Q: The target is a DUF3227 domain-containing protein from a Candidatus Bathyarchaeota archaeon: MGRDPFEVFWEDPGAFYRELERVFGVGAKVLIKLLVSRINSEFGLNMSSERFVELMQRGDESSVEEIRSFLTKIAESCRGKGGNI

The starting antibody Fv, numbered sequentially along each chain, is: VH: DVQLQESGPSLVKPSQTLSLTCSVTGDSVSSRWRSWIRKFPGNRLEYMGYVDKKGSTFYNPSLKSRISITRDTSKNQYYLDLNSVTTEDTATYYCANLSRFYWGQGTLVTVSA VL: DIVLTQSPATLSVTPGNSVSLSCRASQSVKSFLHWYQQKSHESPRLLIKYADDLASGIPSRFRGRGRGTRFRLSINSVETEDFGMYFCQQHYSENITFGGGTKLEIK

Co-folded model of the target and the binder:
Amino acid sequence: MGRDPFEVFWEDPGAFYRELERVFGVGAKVLIKLLVSRINSEFGLNMSSERFVELMQRGDESSVEEIRSFLTKIAESCRGKGGNI
Amino acid sequence: DVQLQESGPSLVKPSQTLSLTCSVTGDSVSSRWRSWIRKFPGNRLEYMGYVDKKGSTFYNPSLKSRISITRDTSKNQYYLDLNSVTTEDTATYYCANLSRFYWGQGTLVTVSA
Amino acid sequence: DIVLTQSPATLSVTPGNSVSLSCRASQSVKSFLHWYQQKSHESPRLLIKYADDLASGIPSRFRGRGRGTRFRLSINSVETEDFGMYFCQQHYSENITFGGGTKLEIK
Repeated sequence: MGRDPFEVFWEDPGAFYRELERVFGVGAKVLIKLLVSRINSEFGLNMSSERFVELMQRGDESSVEEIRSFLTKIAESCRGKGGNI
Repeated sequence: DVQLQESGPSLVKPSQTLSLTCSVTGDSVSSRWRSWIRKFPGNRLEYMGYVDKKGSTFYNPSLKSRISITRDTSKNQYYLDLNSVTTEDTATYYCANLSRFYWGQGTLVTVSA
Repeated sequence: DIVLTQSPATLSVTPGNSVSLSCRASQSVKSFLHWYQQKSHESPRLLIKYADDLASGIPSRFRGRGRGTRFRLSINSVETEDFGMYFCQQHYSENITFGGGTKLEIK
């Protein structure tokens, strides 16, 4: 039926974005930008929300590597805070 | 640590095939797309093409099917073959991964009679 | 093909002064433009990725800006190790292209 959303996002952010756009239309871009902005504020990061959407839309190997680098920084920030749970 | 190292002849005669090897250490050659780039005398850079994780290729149209990029996963190497070279193919050749921005040291190949 | 035009071709500067290098694309590359430095006998060194993202280990005196067709690399207070060639590169299209370069030299 469906695949794990995180696994899809990690493996193929472009496919993930296209599915989100199919469901939410133009709202998909706005949603992603808001999430990136929130993540930046919460974790002290500075990923351009416009660039993040462009990377997801592009979805090629180099764009995926850049997205994964950002995700890794989030994970490192969580570990540095001693794990939430 | 990831390292890319070019190897091959430094001198090739016109009309022959220029063949170079890129040896990859610290990473699997098939885990990422792999590129060749060259720098001509006068500092002009030209992207030549890549082989991706699945073994599919892209070639710069300017090379007009003279180019072939292949790989050997058992040796952890990938290769450039450039057919029918002329003196205009004299350049420093680099292997690279342009998603992680790793470059080899480059090897100068002179095409001369 | 997407043509990248760099200007000036040569830029002479006294250390301590600031400079700005230009890269213009023949069509929009969005933010998919990178900047490299290359010194004699060395491989290209990444300075800026995706127009404005400073690469790891690069001094903060380097700064990139731009989007679409017009891009600039700024170097505040040029140091002697900054002399060399500077290239822009686009990866918006599958056929990656490079600019013709700007040579930064001591005045």

A: Every structure and binding outcome here comes from computation, not measurement.

Q: What does light Y50H, in CDR-L2, do?

A: The tyrosine lies against target R51, L55 and E66, with a backbone hydrogen bond to R51. The variant is predicted to bind far worse and cannot be placed reliably. Histidine's smaller, more polar ring probably covers this patch poorly.

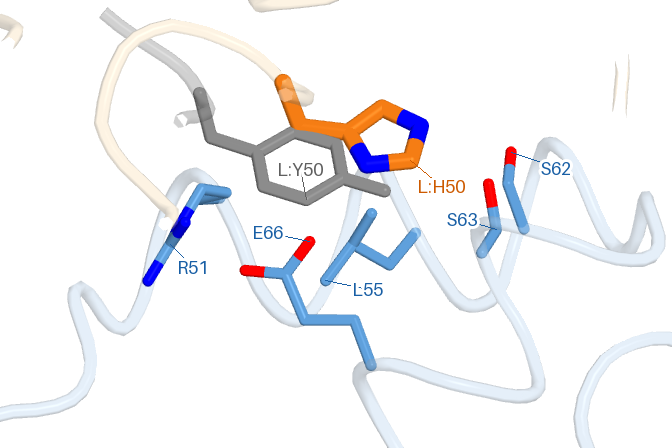
Light Y50H near target R51, L55 and E66, with the old side chain gray, the new one orange and target residues blue. Each close-up shows one of several predicted models, with close polar atoms joined by dashes; the description keeps to bonds found in a majority of the models.

Q: And heavy W33Q, in CDR-H1?

A: The tryptophan rests on target E61 and shares a backbone hydrogen bond with it. The predicted effect is positive, so this becomes the template. The backbone bond stays, heavy K53 leaves E61, and heavy S99 gains hydrogen bonds to E61 and the target S62 backbone. Removing the bulky ring may let CDR-H3 settle closer.

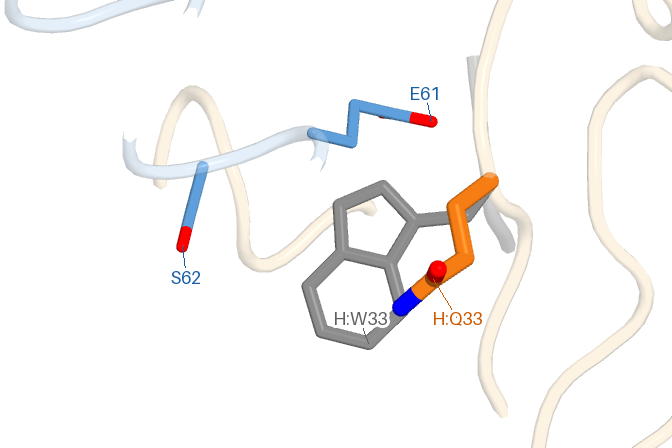
Heavy W33Q beside target E61 and S62.

Q: What about heavy S99T?

A: This CDR-H3 serine touches and hydrogen-bonds to target E61 and S62. Threonine is expected to make a weaker binder. It still touches S62 but loses the hydrogen bonds, perhaps because its added methyl turns the hydroxyl away.

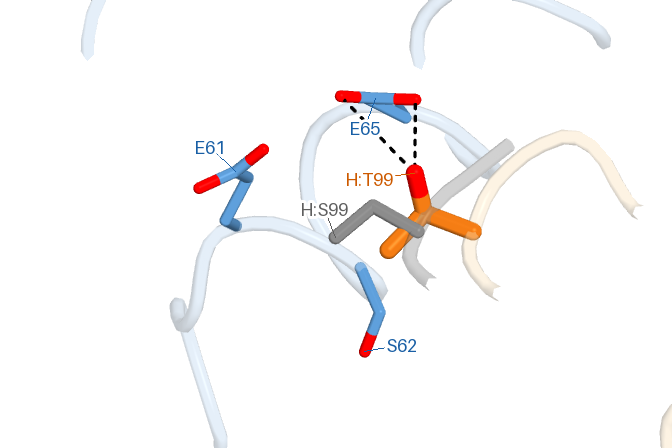
Heavy S99T with target E61, S62 and E65.

Q: How does light Y50K fare?

A: In this template the tyrosine also hydrogen-bonds to the target S62 backbone. Lysine is predicted to destabilize the complex severely, leaving the binding geometry uncertain. It could in principle pair with target E66, but it offers no flat surface and may repel target R51.

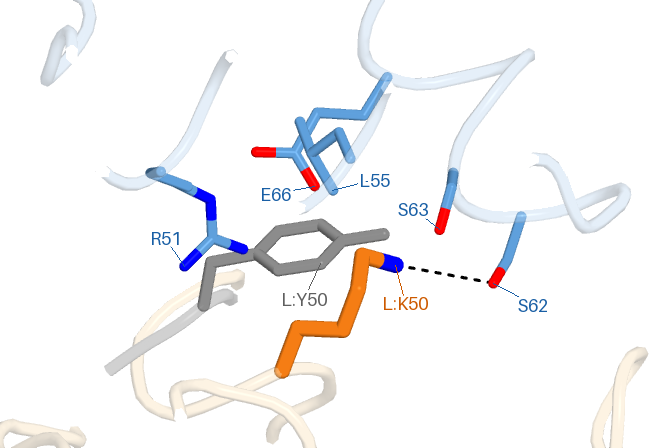
Light Y50K near target R51, L55, S62 and E66.

Q: What happens with light S31A, in CDR-L1?

A: The serine hydrogen-bonds to target E54. Predicted binding is about the same, and the template stays. Alanine only grazes target R51 and E54, while light D53 picks up a salt bridge to R51. The hydroxyl seems dispensable.

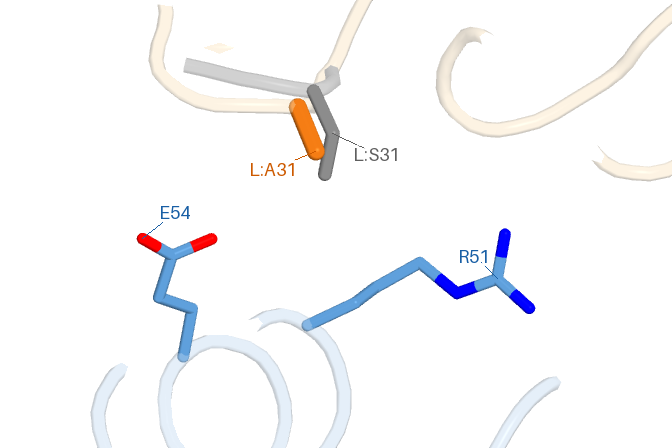
Light S31A beside target R51 and E54.

Q: And light F32Y/Y50N?

A: Light F32, in CDR-L1, lies against target E54 and R58, and light Y50 covers target R51, L55 and E66. The predicted effect is strongly negative, with no dependable arrangement of the complex. Losing the ring at 50 may be enough to explain it, so F32Y cannot be judged separately.

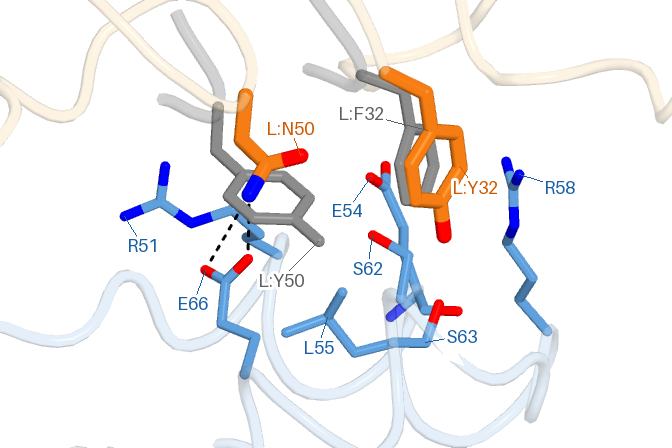
Light F32Y/Y50N with target R51, E54, L55, R58 and E66.

Q: What about light S31Q/Y50N?

A: This replaces the serine bonded to target E54 along with that same tyrosine. The variant is expected to be a much weaker binder, and its position on the target is unresolved. The shared Y50N is the likely cause, though neither swap is isolated.

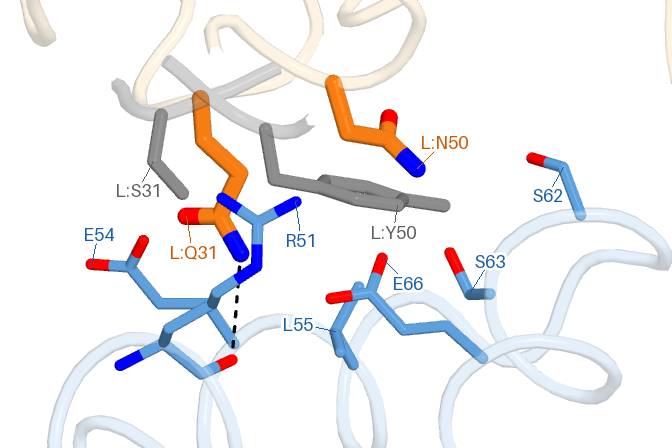
Light S31Q/Y50N near target R51, E54, L55 and E66.

Q: What does light Y92T do, in CDR-L3?

A: The tyrosine's contact is a backbone hydrogen bond to target R58. Threonine is predicted to stabilize the complex and joins the template. That bond survives, light S93 adds a backbone bond to R58, and light H91 hydrogen-bonds to target D60. Heavy S99 loses its bond to target S62, and light R67 its salt bridge to target E50. A smaller side chain may help the loop fit around R58.

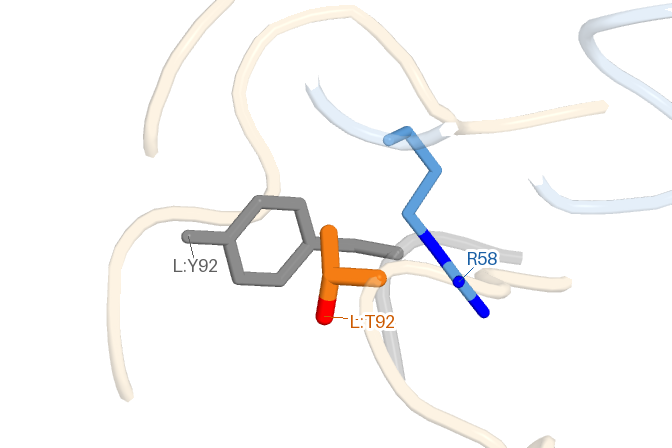
Light Y92T beside target R58.

Q: How does light S31A behave on this template?

A: The serine still hydrogen-bonds to target E54, and the predicted effect is again neutral, so the swap is not kept. Alanine makes only glancing contact with target R51 and E54, which supports a minor role for the hydroxyl.

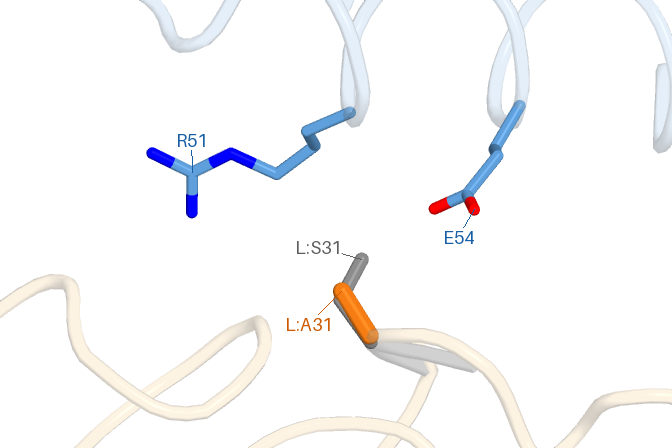
Light S31A with target R51 and E54.

Q: And heavy Q33N/light H91D?

A: Heavy Q33 has a backbone hydrogen bond to target E61. Light H91, in CDR-L3, has one to target R58 and also bonds to target D60. The variant is predicted to bind better and becomes the template.

Both new residues keep their backbone bonds. Heavy N33 nestles against E61, and light D91 trades the D60 bond for a salt bridge to R58. Heavy N97 gains a hydrogen bond to E61, and light Y50 shifts its bond from target S62 to R58, while light T92 and S93 let go of R58. The new charge pair plausibly helps, but the two swaps cannot be credited separately.

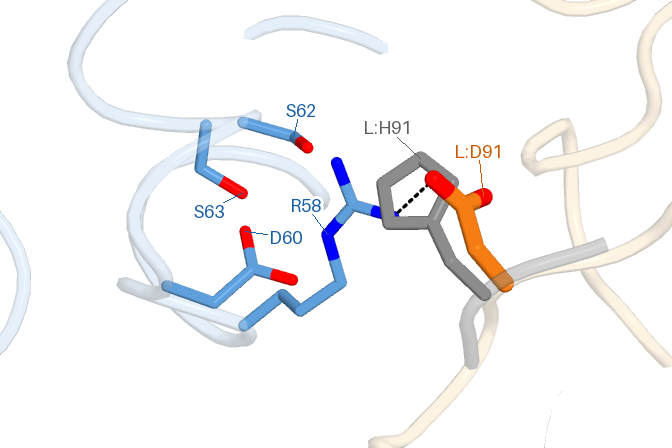
Light H91D among target R58, D60, S62 and S63.

Q: What about light D91W?

A: The aspartate holds target R58 through both backbone and salt bridge. Tryptophan is predicted to bind much worse. It keeps the backbone bond and leans on target S62, but the salt bridge is gone. Lost charge pairing and added bulk may both matter.

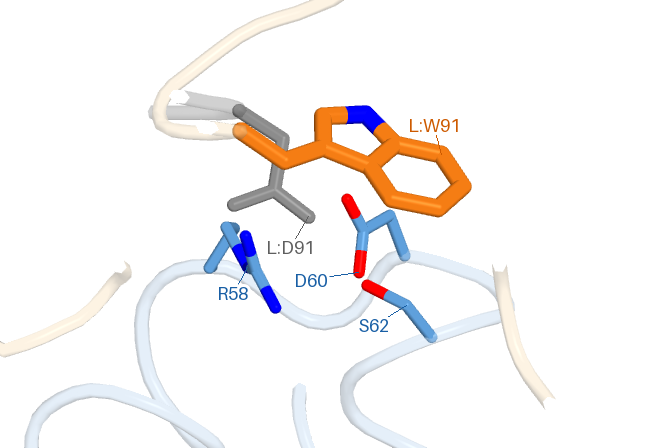
Light D91W with target R58, D60 and S62.

Q: And light F32L?

A: The phenylalanine now spans target E54, L55 and R58. Leucine is predicted to destabilize the complex greatly, and no trustworthy placement emerges. Being hydrophobic is apparently not enough; a flat ring probably fits better along this helix.

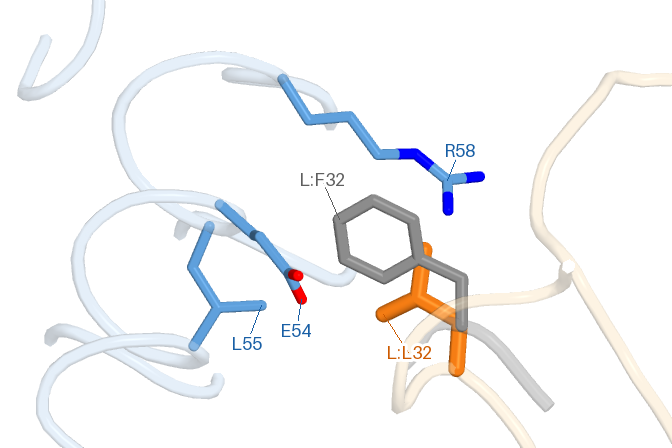
Light F32L against target E54, L55 and R58.

Q: How does light Y50D fare?

A: The tyrosine covers target R51, L55 and E66 and hydrogen-bonds to target R51 and R58. The predicted effect is heavily negative. Aspartate forms a salt bridge to R51, but the packing disappears, as do the salt bridges from light D52 to R51 and light K49 to E66. Heavy N97 also loses target E61. A charge pair seems a poor substitute for the ring.

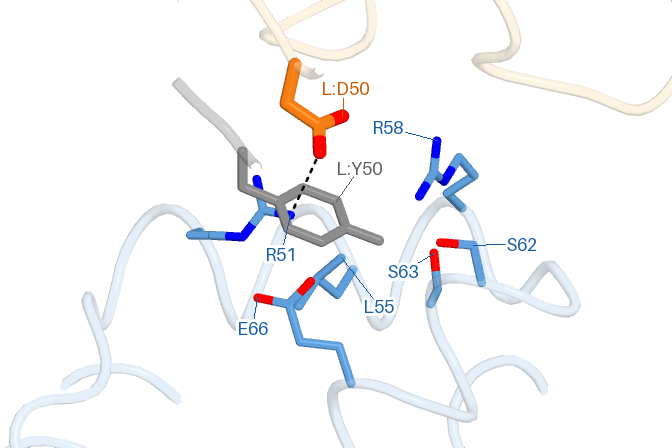
Light Y50D near target R51, L55, R58 and E66.

Q: What does heavy N33L do?

A: The asparagine touches target E61 and shares a backbone hydrogen bond with it. Leucine is expected to bind about equally well, so the template stands. The backbone bond persists, although heavy N97 loses its bond to E61. A polar side chain appears unnecessary at 33.

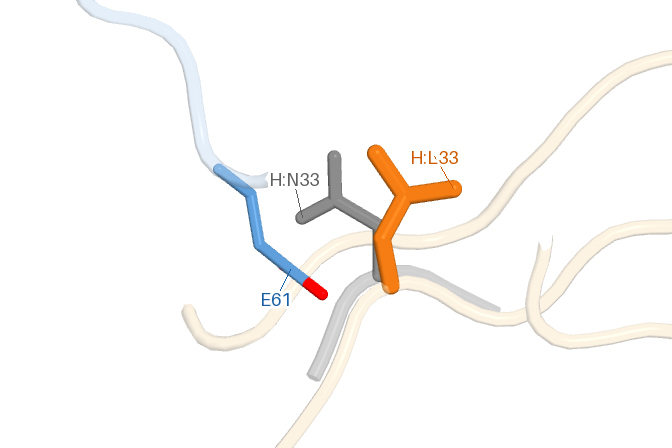
Heavy N33L beside target E61.

Q: And heavy N33T?

A: It replaces the same asparagine against target E61, with little predicted change, and is not adopted. Threonine keeps the backbone bond and adds a side-chain bond to E61. Heavy K53 touches E61 again, while heavy N97 loses its bond, so gains and losses may cancel.

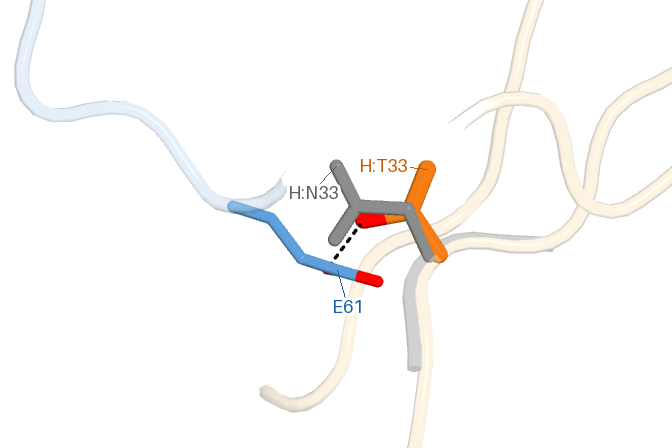
Heavy N33T beside target E61.

Q: What about light S31K?

A: Here the serine bonds to target E54 through both backbone and side chain. Lysine is expected to give a far weaker binder, with no reliable bound structure. Since alanine is tolerated, length or charge is the likelier problem than the missing hydroxyl, perhaps through crowding or repulsion near target R51.

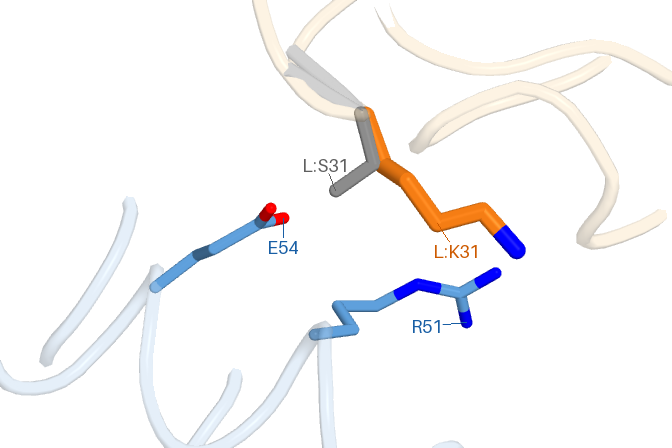
Light S31K laid onto the template's pose, near target R51 and E54.

Q: Which design is best overall?

A: The one carrying heavy W33N and light H91D/Y92T. It has a confidently modelled interface and is predicted to bind far better than the start: VH: DVQLQESGPSLVKPSQTLSLTCSVTGDSVSSRNRSWIRKFPGNRLEYMGYVDKKGSTFYNPSLKSRISITRDTSKNQYYLDLNSVTTEDTATYYCANLSRFYWGQGTLVTVSA VL: DIVLTQSPATLSVTPGNSVSLSCRASQSVKSFLHWYQQKSHESPRLLIKYADDLASGIPSRFRGRGRGTRFRLSINSVETEDFGMYFCQQDTSENITFGGGTKLEIK

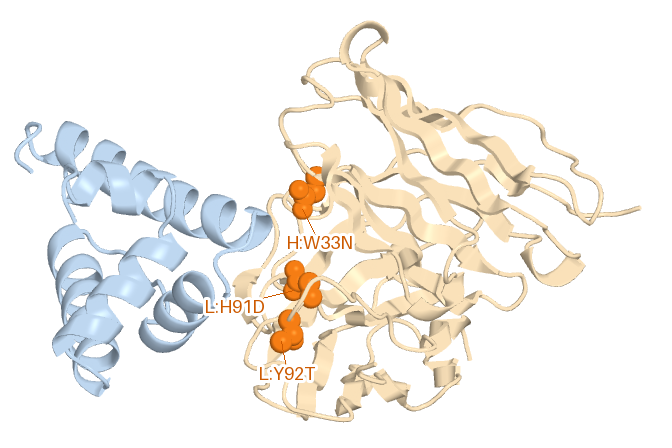
The final complex, with the target pale blue, the binder pale orange and side chains that differ from the start as orange spheres.

Q: What does this target want from a binder?

A: The predictions favor aromatic rings on its charged, mostly helical face: tyrosine at light 50 over target R51, L55 and E66, and phenylalanine at light 32 over target E54, L55 and R58. They favor aspartate at light 91 to pair with R58, and threonine over tyrosine at light 92. Around target E61, they prefer serine at heavy 99 and something smaller than tryptophan at heavy 33, where asparagine, leucine and threonine perform alike. Light 31 does best small, as serine or alanine.

Salt bridges surround this core in the model, though no swap tests them directly: heavy R32 and R100 with target E65, light K49 with target E66, light D52 with target R51, and light R67 with target E54.

The predictions argue against giving up the tyrosine at light 50 or the ring at light 32, and against tryptophan at light 91, threonine at heavy 99 and lysine at light 31. An opposite charge nearby is not enough to justify a swap that sacrifices fit.